Designing a minibinder against a Xanthomonadaceae SmpA/OmlA protein

The target is a lipoprotein SmpA/OmlA domain-containing protein from Xanthomonadaceae, or possibly one domain of it. Its site spans helices and strands rich in methionine, alanine and other hydrophobic residues, with some polar and charged side chains among them. All structures and outcomes here are computed, and none is measured.

Target sequence: MHRCIGATANAYAAPTAAQLAREMADAVAPSLPMRINQNLTMQTVVAGGNTITYTANFSYTREQMNQVLAQSGKSDAEARAMMRNAAKGGVCAQGPEGRAFVALGGRVRYLYRFVDGSLYETIEVASCD

Starting binder: DKLLEKARQLLYNGDLKGFKKAYKEFYKELSKEPISMAEYLARAGIANVDYIAYKFDEFIKEN

The 63-residue binder initially meets the target mainly through its third helix. Each design is made from the best one so far, called the template.

Changing isoleucine 46 to methionine and asparagine 48 to tyrosine gives a far poorer predicted binder. In the template's third helix, Ile46 rests against target Val28, Met42 and Tyr54, while binder Asn48 hydrogen-bonds to target Tyr110 and the Ala87 backbone. The new design cannot be placed reliably, and neither replacement can be blamed separately.

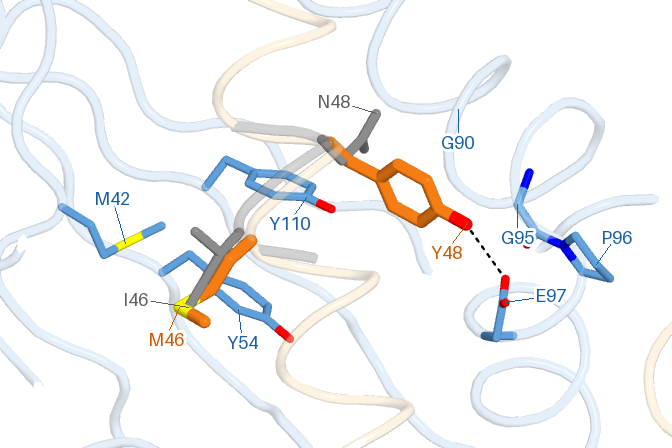
Isoleucine 46 to methionine and asparagine 48 to tyrosine, old side chains gray and new orange, with target residues including Met42, Tyr54 and Tyr110 in blue. In every panel, a dashed line is a polar contact in that particular model; the text follows the consensus of the predictions, so the two can differ.

With alanine 53 to valine, predicted affinity is higher, and this design becomes the template. Alanine on the third helix hardly reaches target Leu40, Phe58 and Tyr112, whereas valine packs against them, probably filling spare hydrophobic space with its extra methyl groups.

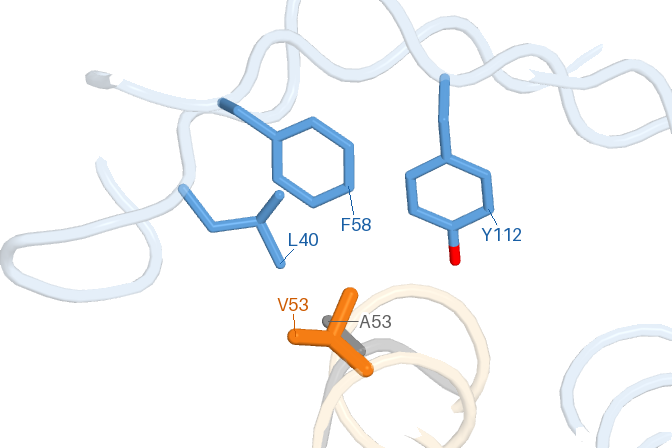
Alanine 53 to valine, with target Leu40, Phe58 and Tyr112.

Arginine 8 to isoleucine with valine 49 to methionine comes out far behind in the prediction. Position 8, on the binder's first helix, touches target Pro96 either way. On the third helix, methionine gives up valine's contact with target Leu40 and reaches Thr55 and Ala56. Contacts with target Leu20 and Val28 disappear elsewhere, so the longer chain may disturb how the helix sits.

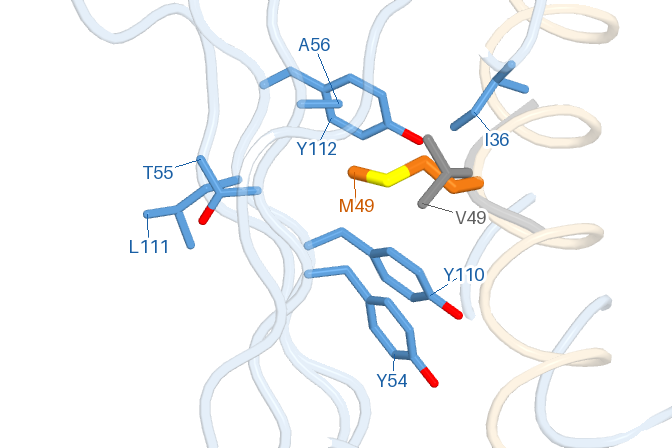
Valine 49 to methionine, with target Tyr54, Thr55, Ala56 and Tyr112.

Asparagine 48 to glutamate, on its own, makes predicted affinity much lower. No dependable bound arrangement emerges. Glutamate is longer, charged and unable to donate a side-chain hydrogen bond, which suggests that the spot beside target Ala87 and Tyr110 suits a compact, neutral amide.

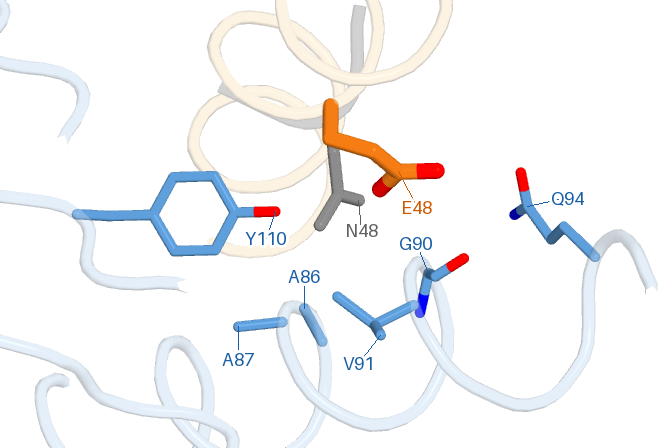
Asparagine 48 to glutamate, near target Ala87, Gly90 and Tyr110.

The design with valine 49 to leucine and phenylalanine 59 to leucine is a much poorer predicted binder. Binder Leu49 loses target Ile36 and Leu40. Near the end of the third helix, Leu59 keeps the ring's packing partners but lacks the backbone hydrogen bond to target Lys74. Either loss could matter.

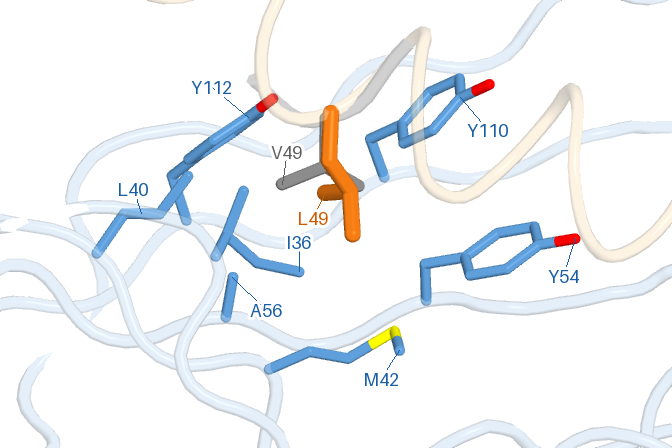
Valine 49 to leucine, with target Ile36, Leu40, Met42 and Tyr54.

Combining tyrosine 27 to glutamate with valine 49 to leucine leaves predicted affinity far lower. On the second helix, Tyr27 touches target Pro15 and hydrogen-bonds to Glu23; glutamate instead sits near the like charge of target Glu97. Binder Leu49 again loses target Ile36 and Leu40, hinting that valine's shape fits better, although this replacement is not isolated.

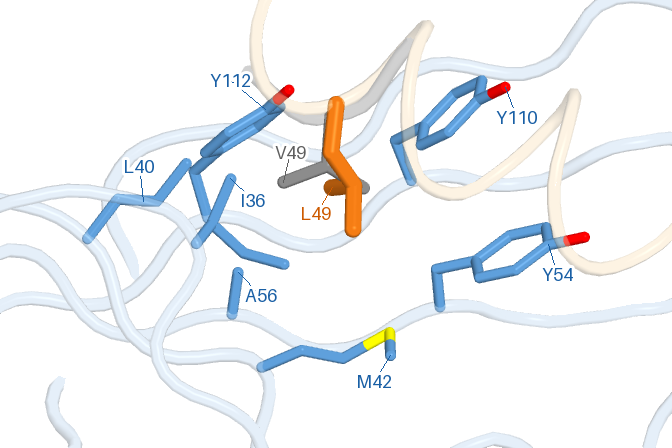
Valine 49 to leucine, among target Met42, Ala56, Tyr110 and Tyr112.

Tyrosine 12 to phenylalanine leaves the prediction about level, and the template stays. Neither ring on the first helix makes a lasting target contact in this pose, so the hydroxyl appears to contribute little.

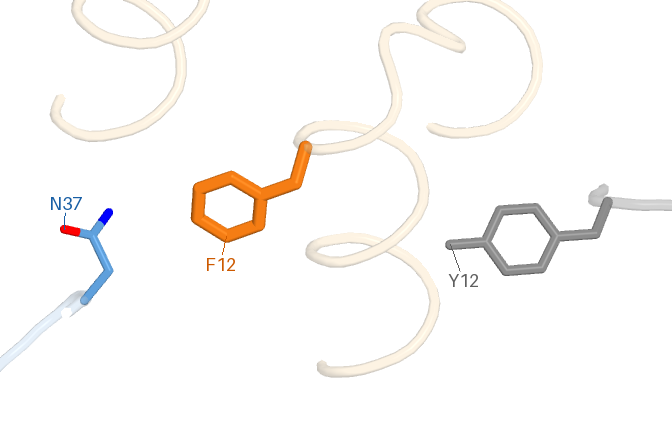
Tyrosine 12 to phenylalanine, with target Asn37 and the old binder laid onto the new pose.

For tyrosine 51 to phenylalanine, predicted affinity is essentially unchanged, and tyrosine is retained. Both third-helix rings lie against target Ala86 and Gly90, a contact that seems not to need the hydroxyl.

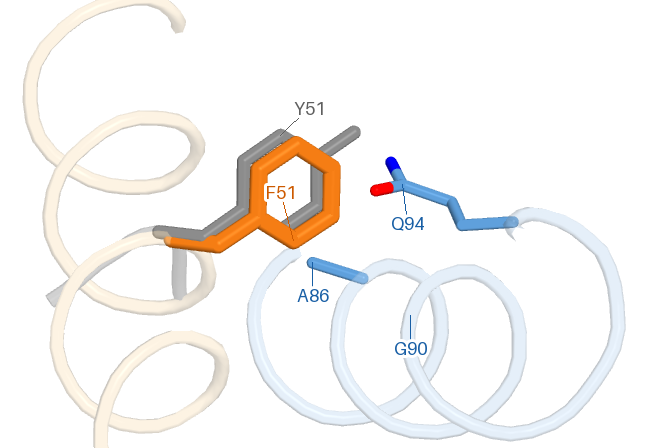
Tyrosine 51 to phenylalanine, with target Ala86, Gly90 and Gln94.

Lysine 20 to asparagine with aspartate 50 to methionine comes out far ahead in the prediction, and both enter the template. Position 20, on the second helix, has no stable target contact before or after. On the third helix, Met50 keeps aspartate's contact with target Ile36 but drops its hydrogen bond to Asn37.

The binder also shifts. Its first helix brings Arg8 against target Met34 and the Arg35 backbone, and its Tyr12 against target Arg35, while binder Ala38 and Glu39 leave target Met24 and Ala27, respectively. A nonpolar side chain beside target Ile36 plausibly favors this arrangement, but the two replacements are not tested apart.

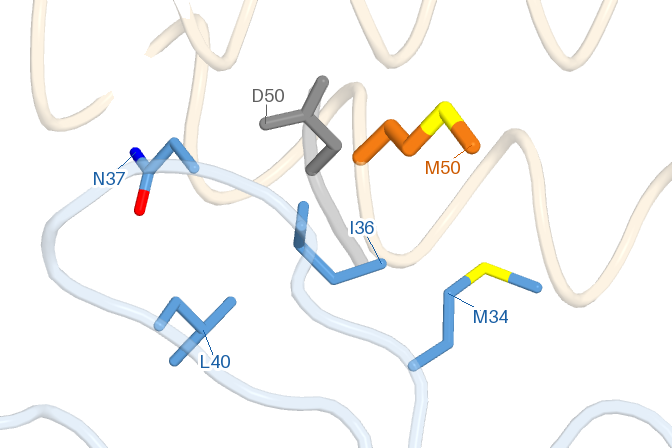
Aspartate 50 to methionine, with target Met34, Ile36, Asn37 and Leu40.

Predicted affinity is much lower after isoleucine 52 to leucine and phenylalanine 59 to aspartate. In the third helix, Leu52 loses target Met83, Ala87 and Tyr110. Binder Asp59 forms a salt bridge with target Lys74 but loses Glu78 and Ala79. The new charge pair apparently cannot make up for the missing packing.

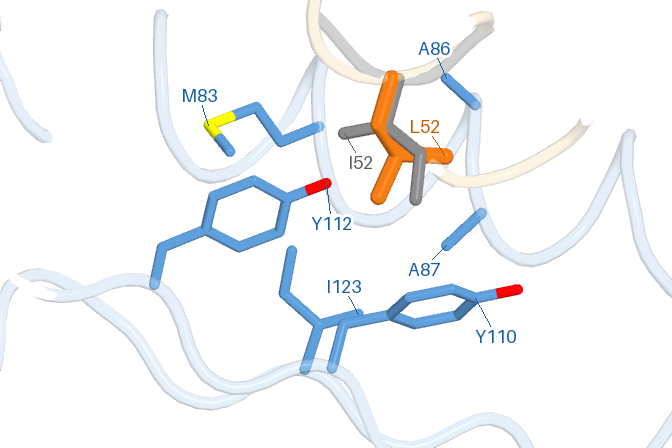
Isoleucine 52 to leucine, with target Met83, Ala86, Ala87 and Tyr110.

Leucine 11 to valine plus phenylalanine 59 to methionine yields a poorer predicted binder. On the first helix, Val11 settles against target Ile36, which leucine only grazes. Binder Met59, however, loses target Glu78, and binder Phe56 loses target Ala79. A flexible chain may support this end of the interface less well than a ring, though valine could share the cost.

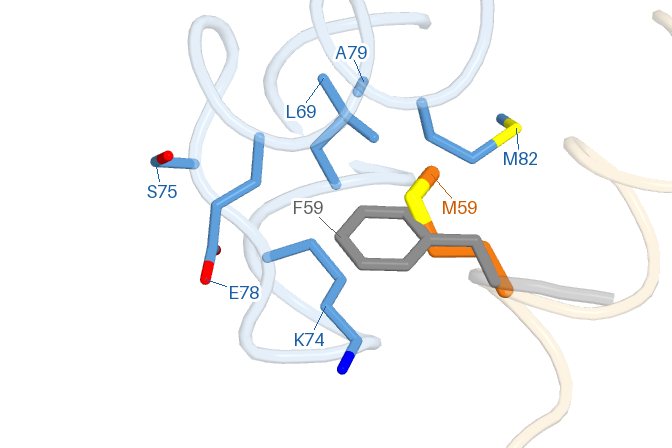
Phenylalanine 59 to methionine, with target Lys74, Glu78, Ala79 and Met82.

The single replacement of leucine 41 to valine falls far behind in the prediction. Leucine extends from the third helix to target Met24, Glu97 and Phe101, and the shorter valine no longer reaches Phe101. That lost reach is a likely cause, perhaps along with valine's weaker preference for helices.

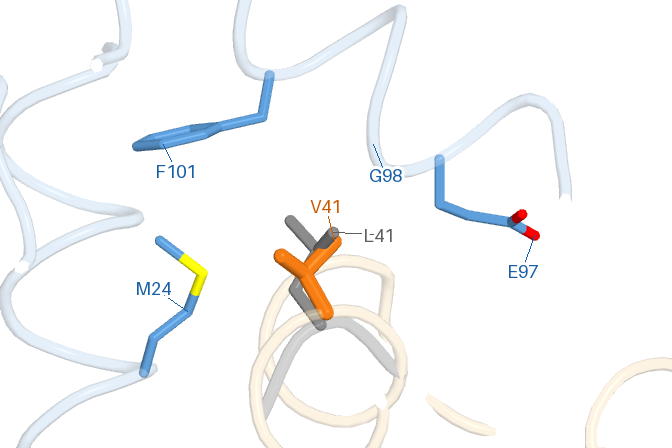
Leucine 41 to valine, with target Met24, Glu97 and Phe101.

With asparagine 48 to tyrosine and lysine 55 to methionine, predicted affinity is lower. Binder Tyr48 adds packing with target Val91 but gives up the hydrogen bonds to Ala87 and Tyr110. Two turns along the helix, Met55 loses target Met82. The result fits a preference for asparagine at 48, without separating the two effects.

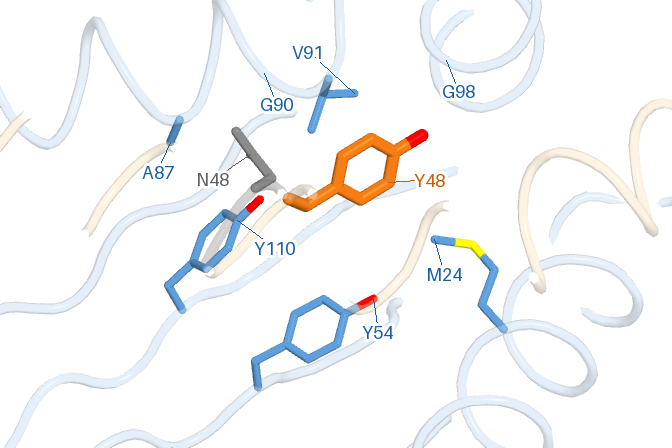
Asparagine 48 to tyrosine, with target Ala87, Gly90, Val91 and Tyr110.

Methionine 50 to leucine with lysine 61 to asparagine comes out behind in the prediction. Either residue at binder position 50 touches target Ile36, and neither at 61 holds a target contact. Elsewhere, binder Val53 gains target Ile36 and binder Ile46 loses target Met42. These small differences do not clearly explain the result.

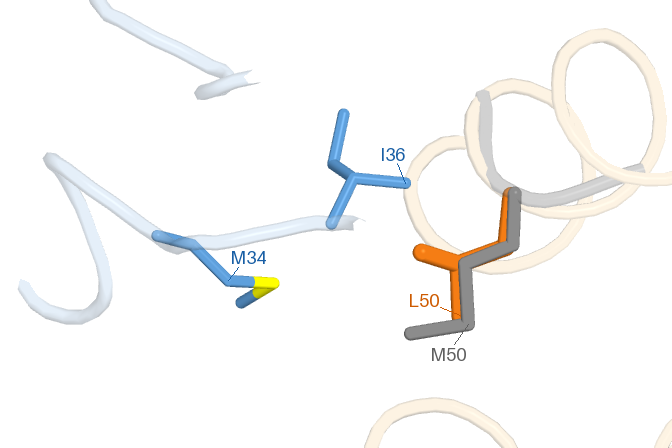
Methionine 50 to leucine, with target Met34 and Ile36.

Glutamate 62 to aspartate makes no appreciable difference to predicted affinity and is not kept. In the binder's tail, glutamate only brushes target Ser72 and Lys74. Aspartate preserves the charge and gains a backbone hydrogen bond to that lysine, with no evident benefit.

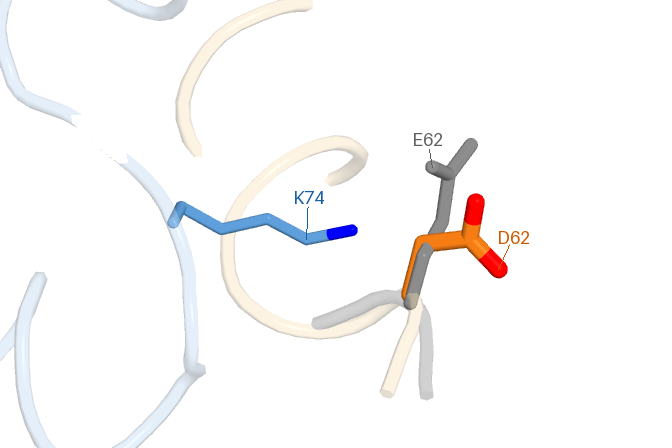
Glutamate 62 to aspartate, with target Lys74.

Methionine 37 to phenylalanine roughly ties in the prediction, so the template stands. Early in the third helix, both side chains touch target Leu20, Glu97 and Ala100, though the ring misses Phe101. Gains elsewhere, including a hydrogen bond from binder Tyr40 to target Glu97, may compensate.

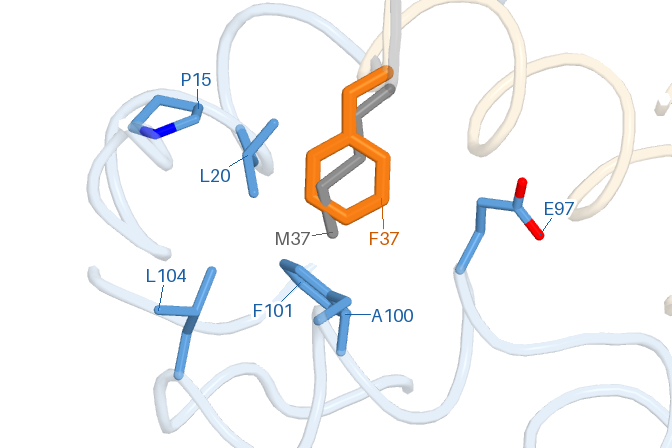
Methionine 37 to phenylalanine, with target Leu20, Glu97, Ala100 and Phe101.

Tyrosine 23 to phenylalanine with valine 53 to alanine gives a better predicted binder and becomes the template. Either ring on the second helix touches target Gln94, while alanine gives up valine's close packing with target Asn37, Leu40 and Phe58. Binder Leu11 and Val49 gain target Ile36, and binder Tyr40 hydrogen-bonds to target Glu97, although some packing with target Met42, Tyr110 and Tyr112 goes.

This undoes the earlier replacement at position 53. Valine's bulk may be useful in the starting pose and dispensable in the shifted one, or Phe23 may supply the gain; the contacts do not settle it.

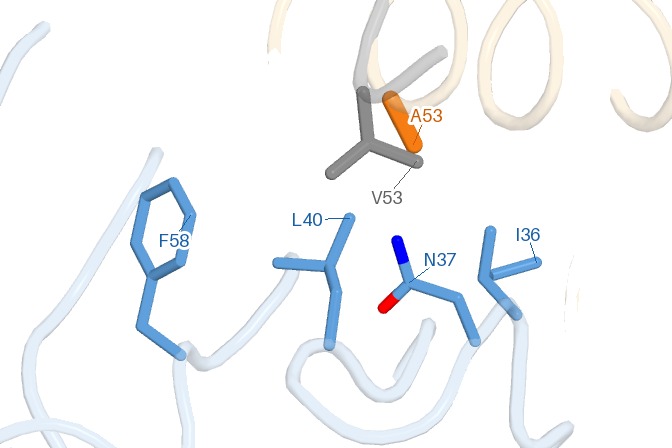
Valine 53 to alanine, with target Ile36, Asn37, Leu40 and Phe58.

That design is the best overall, with much higher predicted affinity than the start and a confidently modelled interface. It carries lysine 20 to asparagine, tyrosine 23 to phenylalanine and aspartate 50 to methionine.

Final binder: DKLLEKARQLLYNGDLKGFNKAFKEFYKELSKEPISMAEYLARAGIANVMYIAYKFDEFIKEN

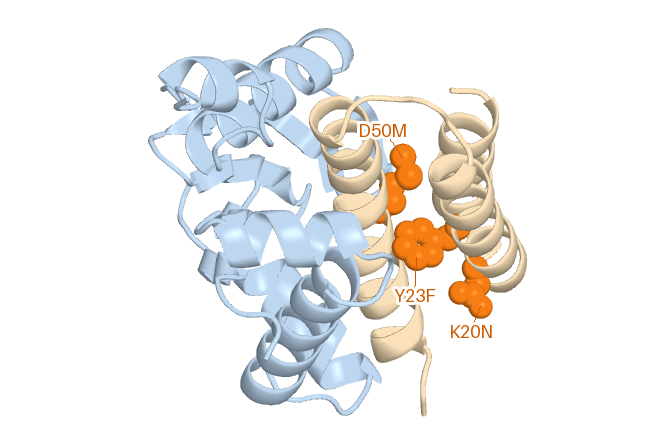
The final complex, target pale blue and binder pale orange, with side chains that differ from the start as orange spheres.

Against this target, the predictions favor a largely hydrophobic third-helix face, supported by first-helix Arg8, Leu11 and Tyr12 along the target stretch from Met34 to Gln38. Single replacements give the clearest guidance: binder position 41 suits leucine, long enough to reach target Phe101, and position 48 suits neutral, hydrogen-bonding asparagine, which in the final model bonds to the backbone of target Gly90.

Paired replacements point less firmly to compact valine at 49, methionine at 50 beside target Ile36, isoleucine at 52 against target Met83 and Ala87, and phenylalanine at 59 against target Lys74, Glu78, Ala79 and Met82. Binder positions 37, 51 and 62 tolerate the similar residues tried, and the best size at 53 may depend on the pose. The predictions argue against shortening 41, putting an acid or a bulky ring at 48, lengthening 49, or trading the ring at 59 for a charge or an aliphatic chain.